Student: The target is an RNA-binding protein from Paraburkholderia: MMHMLLSNIEPGTTGDEIRDLIVKYGFPEFDEIAFLEGDGSQPAVSLIFNSIDGAALSSLQSRLHHLYWKNRRITAVVGRERFI
The starting antibody Fv is: VH: DVQLQESGPSLVKPSQTLSLTCSVTGDSVTRYIYSWIRKFPGNRLEYMGYVDASGDTHYNPSLKSRISITRDTSKNQYYLDLNSVTTEDTATYYCANEVAFYWGQGTLVTVSA VL: DIVLTQSPATLSVTPGNSVSLSCRASQSVYSALHWYQQKSHESPRLLIKAAKWRESGIPSRFSGSGSGTDFTLSINSVETEDFGMYFCQQFYSNHFTFGGGTKLEIK

Predicted complex (target, then binder):
Amino acid sequence: MMHMLLSNIEPGTTGDEIRDLIVKYGFPEFDEIAFLEGDGSQPAVSLIFNSIDGAALSSLQSRLHHLYWKNRRITAVVGRERFI
Amino acid sequence: DVQLQESGPSLVKPSQTLSLTCSVTGDSVTRYIYSWIRKFPGNRLEYMGYVDASGDTHYNPSLKSRISITRDTSKNQYYLDLNSVTTEDTATYYCANEVAFYWGQGTLVTVSA
Amino acid sequence: DIVLTQSPATLSVTPGNSVSLSCRASQSVYSALHWYQQKSHESPRLLIKAAKWRESGIPSRFSGSGSGTDFTLSINSVETEDFGMYFCQQFYSNHFTFGGGTKLEIK
């Protein structure tokens, strides 16, 4: 099980828009999604992928890291669900 | 809207380096993935490689020893260098953005003695 | 490399009839597959992105389906402007690959 955190997302972005973005760049559909509002200025989204291995996810993650999307430069970080 | 235009020589001799420029207008060369793709005689397409938004490069393994993709953010351009060309490198060369959503018009490069 | 096998290599059709073009991948690419049209002396034109999403400005007679290893591009009621080459491309791996193409020609 692997997860990816997308940060600096435009406020009000929907889960469908997130799915459309990641499949556009070659990701499988996520299995779980959680929106992380923080203070509201730089929302993030946490995505969980049950079936993709870490090397594959890291390769795909590089396509989104620093990508310009919805007038923001987003960041992408991958990791394992069980890390603290 | 983003616009991509290839430029460079139309004729290169065997053993030389093929060097092409892609000029990007309407958006920044740092915002998206930017690619080089070629089409051989006989309608076969080959993806050559790309530079991602972070500036890291990813190459077709069969070309990895001969290919270099670089960019110049001040000119909003990115480049292809293909070393040690042979007549088998004769193709139409395209630049493209993202994962090949928008393509330039292409430039034919002939490798001939 | 992920190999994409397109079939048939050539498809002859009378305008007004419907056709389906096949693209099979050597391993799962999930939905990371695009369809392109290329007419003579033109650049490739994106038709269908991520297996099923029609690009803006593409006529509704074009549709895409499939996931994993088996993908189909369908053209309902082919028009004379539709003749040309059709390519699939996977972008799941960082080594993007294309299929060999299907030539759609008038019968």

Tutor: All structures and binding changes here are computational predictions, not observations.

Student: Numbering each chain sequentially, compare heavy F101E with the starting design: which is predicted to bind more tightly?

Tutor: The mutant, which becomes the incumbent. Phe101, in CDR-H3, rests against the target's helical Lys24. Glutamate forms a salt bridge instead, probably a better match for that positive charge.

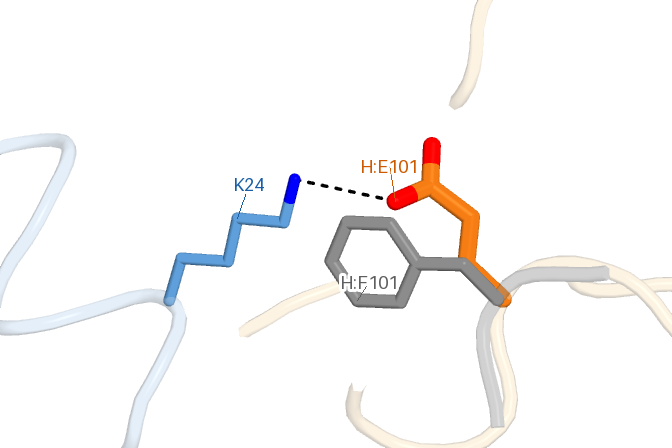
Heavy F101E beside target Lys24, with the old side chain gray, the new orange and the target blue. Throughout, dashed lines are the polar contacts of just the one model drawn; the discussion ignores those that don't recur across predictions.

Student: After heavy H58T with light S31Y and S93Q, is modelled binding more or less avid?

Tutor: Less avid, it seems. Light Tyr31 reaches target Glu29, but light position 93 loses its backbone hydrogen bond to target Arg63, and heavy Thr58 makes no stable contact. The substitutions' separate effects are unknown.

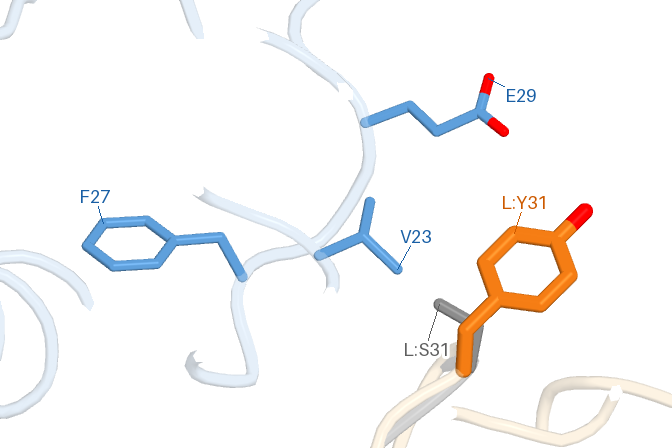
Light S31Y with target Val23, Phe27 and Glu29.

Student: Characterise the predicted outcome of heavy Y50F and D52N with light A32Y.

Tutor: Greatly impaired binding. Light Ala32 sits against target Gly26, whereas tyrosine spreads across to Phe27, Pro28, Ile52 and Ala56. Heavy Asn52 gains a hydrogen bond, but the pose moves and both salt bridges to target Lys24 break. The bulky ring may be displacing the antibody.

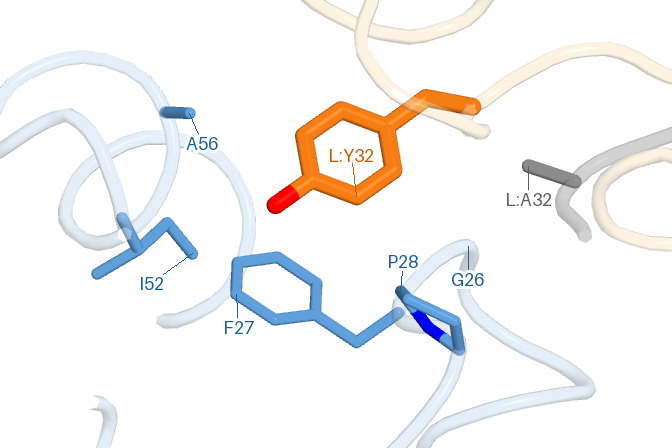
Light A32Y with target Gly26, Phe27, Pro28, Ile52 and Ala56.

Student: Is heavy S54A and V99K with light S31D expected to retain less affinity than the incumbent?

Tutor: Yes, far less. No reliable pose emerges, so explanations are tentative. Alanine lacks the hydroxyl with which heavy Ser54 can bond to target His65 and His66, and heavy Lys99 would bring positive charge near target Lys24.

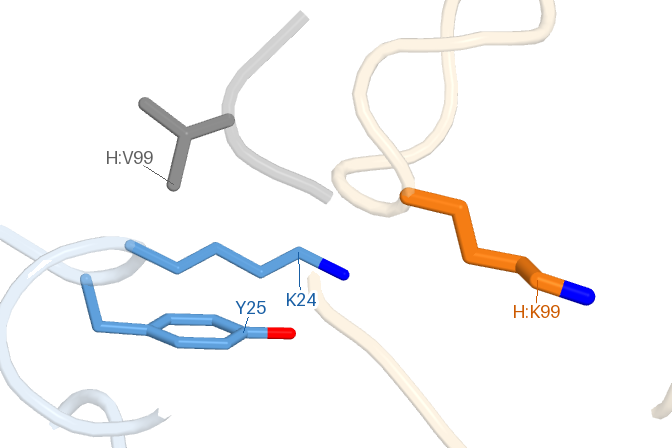
Heavy V99K laid onto the earlier design's pose, with target Lys24 and Tyr25.

Student: Which is predicted to bind more tightly, the incumbent or light Y30V, F91Y and Y92S?

Tutor: The incumbent. Light Tyr91 adds a hydrogen bond to target Val23's backbone, but light Val30 gives up target Pro28, and light Ser92 no longer covers Ile52 and Leu60. Losing aromatic packing probably outweighs the new bond.

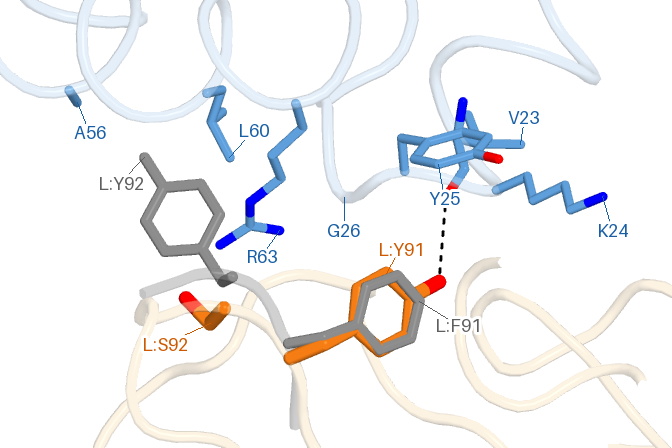
Light F91Y and Y92S with target Val23, Tyr25, Gly26, Leu60 and Arg63.

Student: Does heavy I33W make modelled binding more or less avid?

Tutor: Less avid. Like isoleucine, tryptophan lies against target Tyr25 and Arg63, but heavy Thr30, Ala53 and Ser54 lose contacts with target Arg73, His66 and His65, respectively. Despite new light-chain contacts, the larger ring seems to lever these heavy loops away.

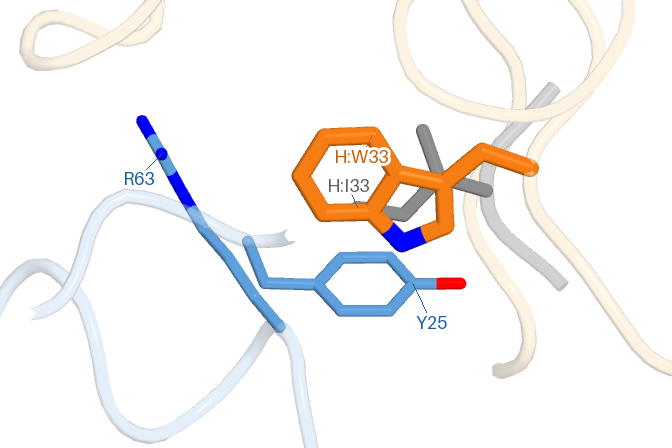
Heavy I33W with target Tyr25 and Arg63.

Student: What outcome is predicted for heavy R31N and Y32K with light W53T?

Tutor: Improved binding, making this the incumbent. In CDR-H1, Asn31 keeps arginine's backbone bond and packing with target Tyr68, and adds a hydrogen bond to target Arg73. Replacing a like charge with a bonding partner plausibly helps, though no mutant isolates it. Heavy Lys32 only grazes Tyr68, and light Thr53 has no lasting contact.

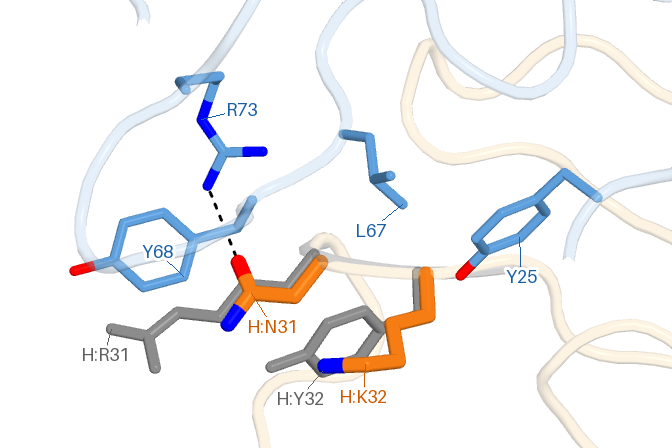
Heavy R31N and Y32K with target Tyr25, Leu67, Tyr68 and Arg73.

Student: Is light Y92F expected to retain less affinity?

Tutor: No, about the same, so the incumbent stays. Phenylalanine preserves the packing on target Ile52 and Leu60 and the backbone bond to Arg63. The hydroxyl appears dispensable.

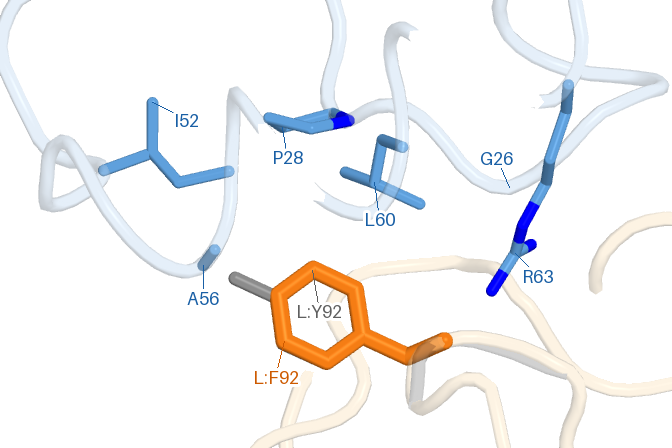
Light Y92F with target Ile52, Leu60 and Arg63.

Student: Compare heavy V99L with the incumbent: which should bind more tightly in the model?

Tutor: Neither; they look equivalent, and Val99 stays. Leucine settles against target Tyr25, which valine only brushes, but light Ser93 loses its bond to target Arg63. Gains and losses may cancel.

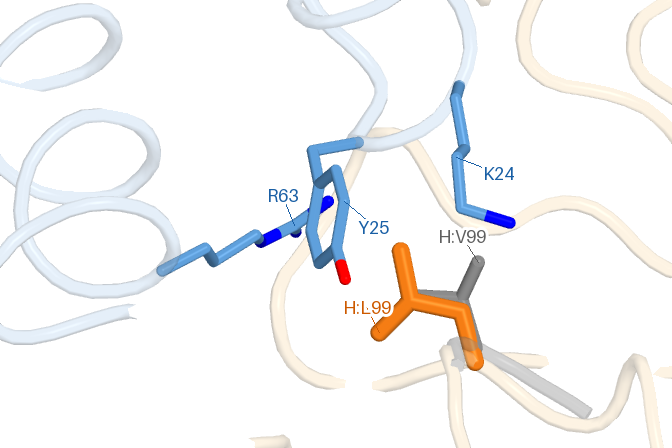
Heavy V99L with target Lys24, Tyr25 and Arg63.

Student: After heavy E98D, is predicted binding more or less avid?

Tutor: Apparently neither, so Glu98 stays. The shorter aspartate keeps the salt bridge to target Lys24, trading packing there for packing and a hydrogen bond with Tyr25. Either acid seems suitable.

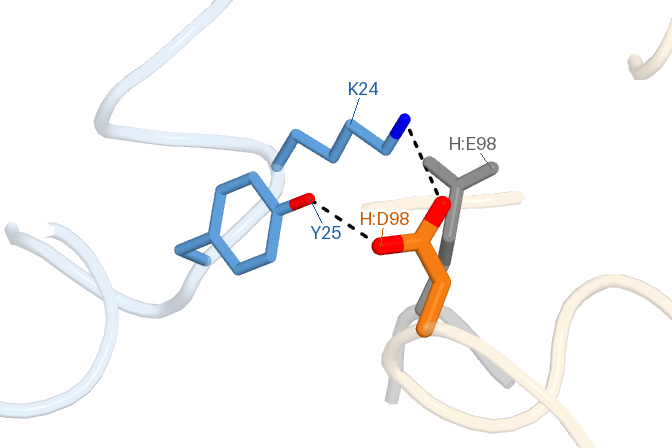
Heavy E98D with target Lys24 and Tyr25.

Student: Characterise the computed outcome of heavy I33L and E98D with light Y30F.

Tutor: Essentially unchanged binding, and nothing carries forward. Heavy Leu33 still meets target Tyr25 and Arg63, and heavy Asp98 still pairs with Lys24. Light Phe30 loses tyrosine's bond to target Ser51's backbone but lies against Pro28, Ser51 and Ile52, perhaps compensating.

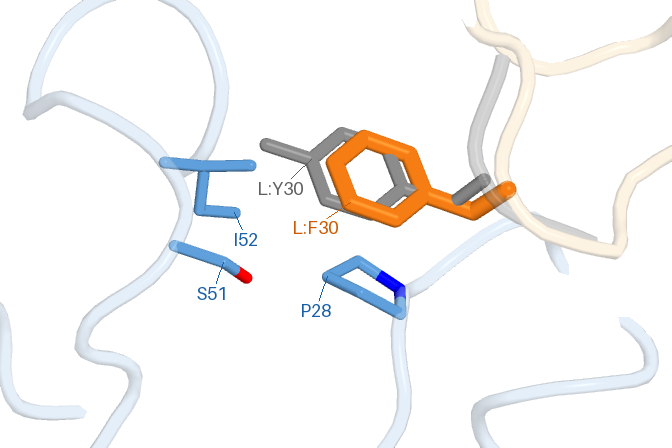
Light Y30F with target Pro28, Ser51 and Ile52.

Student: Would heavy T30E and E98W with light Y30A retain less predicted affinity?

Tutor: Yes, less. Heavy Glu30 keeps the backbone bond to target Arg73, but heavy Trp98 exchanges the Lys24 salt bridge for packing on Tyr25 and Arg63. Light Ala30 leaves target Pro28, and light Tyr92 slips off Ile52 and Leu60. Lost charge pairing and lost packing could both contribute.

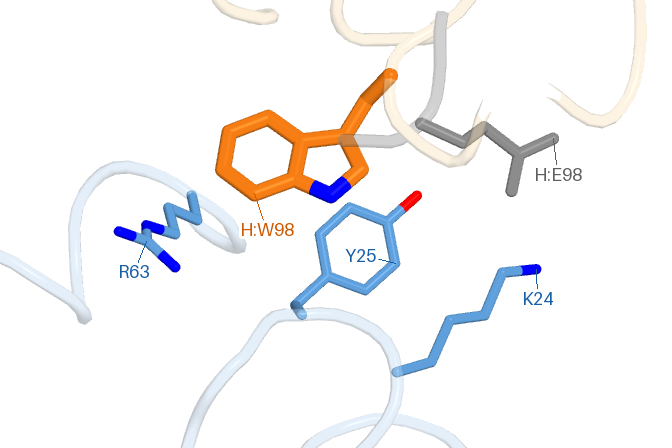
Heavy E98W with target Lys24, Tyr25 and Arg63.

Student: Which is predicted to bind more tightly, heavy N31W, K32W and E98Y or the incumbent?

Tutor: The incumbent, by far. Heavy Trp32 reaches target Leu67 and heavy Tyr98 bonds to Tyr25 and Arg63. However, heavy Trp31 loses the Arg73 bond, and position 98 its Lys24 salt bridge. Large rings seem poor replacements for these polar partners.

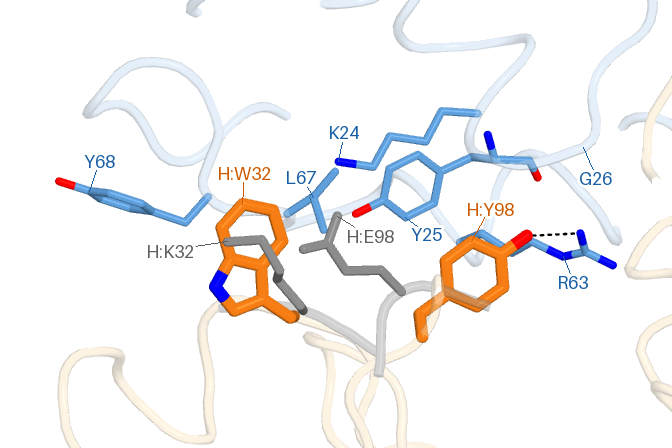
Heavy E98Y and K32W with target Lys24, Tyr25, Arg63, Leu67 and Tyr68.

Student: After heavy A53L with light Y30S and F91Y, is modelled binding more or less avid?

Tutor: Much less avid. Heavy Leu53 extends from target His66 to Leu67, possibly crowding CDR-H2, since heavy Ser54 loses its bonds to His65 and His66. Light Ser30 scarcely reaches target Pro28, while light Tyr91 keeps phenylalanine's contacts.

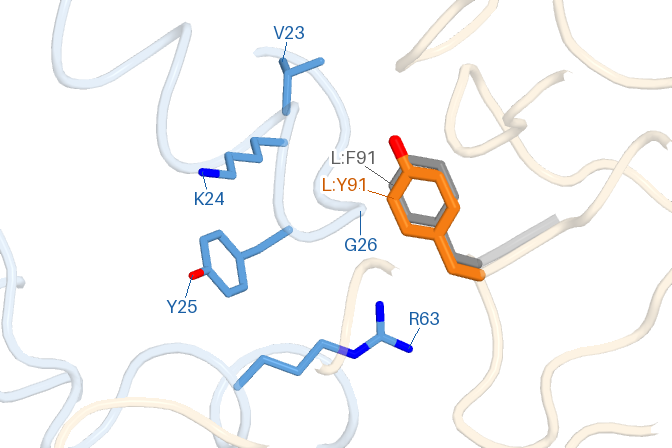
Light F91Y with target Tyr25, Gly26 and Arg63.

Student: What is the predicted outcome of heavy T30Q with light A32T and N94S?

Tutor: Impaired binding. Heavy Gln30 still bonds to target Arg73 through its backbone, and light Thr32 still touches Gly26. Light Ser94 loses asparagine's bond to target Arg63, and light Tyr92 leaves Leu60; either loss may matter.

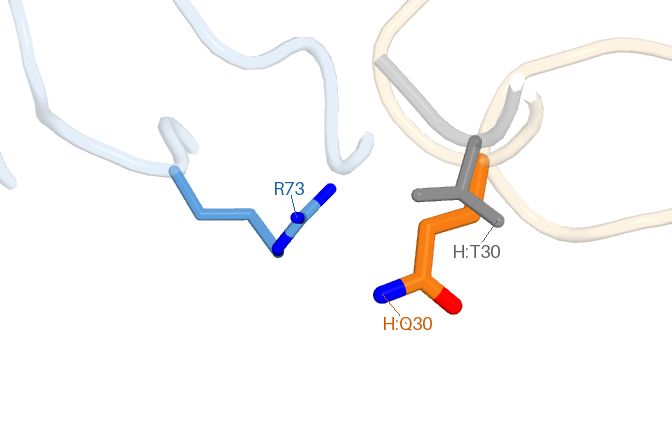
Heavy T30Q with target Arg73.

Student: Is heavy S54T with light A50P and S93G expected to retain less affinity?

Tutor: No, about the same, so the incumbent stays. Heavy Thr54 preserves the bonds to target His65 and His66, light Pro50 sits closer against Val23, and light Gly93 keeps the backbone bond to Arg63. Light Asn94 switches from Arg63 to target Ser59, so that particular Arg63 bond seems replaceable.

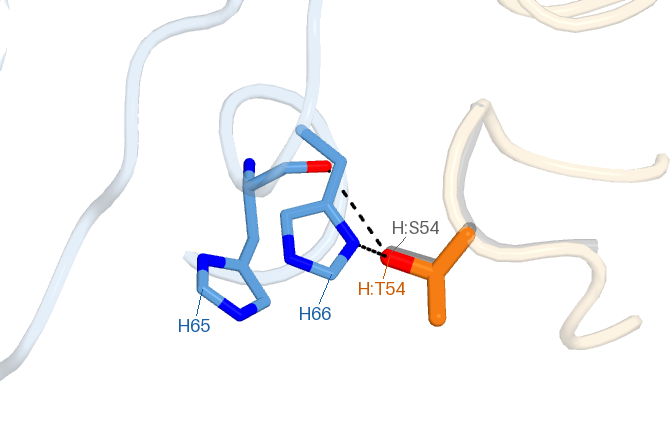
Heavy S54T with target His65 and His66.

Student: Which design is best overall?

Tutor: The one carrying heavy F101E, R31N and Y32K with light W53T, predicted to bind better than the start: VH: DVQLQESGPSLVKPSQTLSLTCSVTGDSVTNKIYSWIRKFPGNRLEYMGYVDASGDTHYNPSLKSRISITRDTSKNQYYLDLNSVTTEDTATYYCANEVAEYWGQGTLVTVSA VL: DIVLTQSPATLSVTPGNSVSLSCRASQSVYSALHWYQQKSHESPRLLIKAAKTRESGIPSRFSGSGSGTDFTLSINSVETEDFGMYFCQQFYSNHFTFGGGTKLEIK

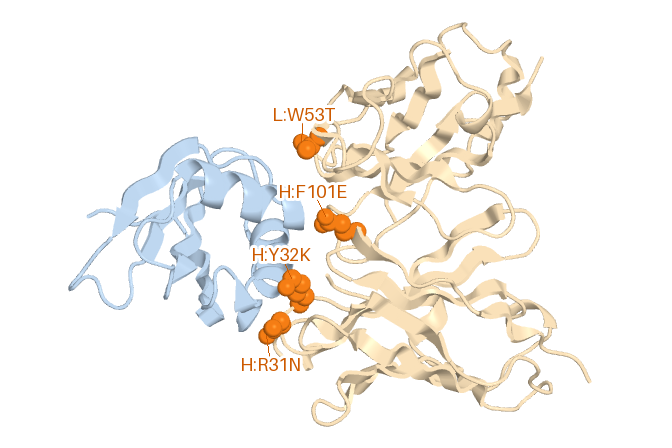
The final complex, with the target pale blue, the binder pale orange and changed side chains as orange spheres.

Student: What does this target want from a binder?

Tutor: The predictions favor acids at heavy 98 and 101, facing target Lys24. Along the target's His65 to Arg73 stretch, they favor a neutral hydrogen-bonding residue at heavy 31, a small one at 53, and serine or threonine at 54. Heavy 33 suits isoleucine or leucine against target Tyr25 and Arg63.

On the light chain, they favor aromatic rings at 30 and 92, covering target Pro28, Ile52 and Leu60, phenylalanine at 91 against Tyr25 and Gly26, and CDR-L3 hydrogen bonds to Arg63, largely through the backbone.

They disfavor tryptophan at heavy 33 and, on evidence from combined substitutions, bulk at light 32 or heavy 53, rings at heavy 98, lysine at heavy 99, and small residues at light 30 or 92.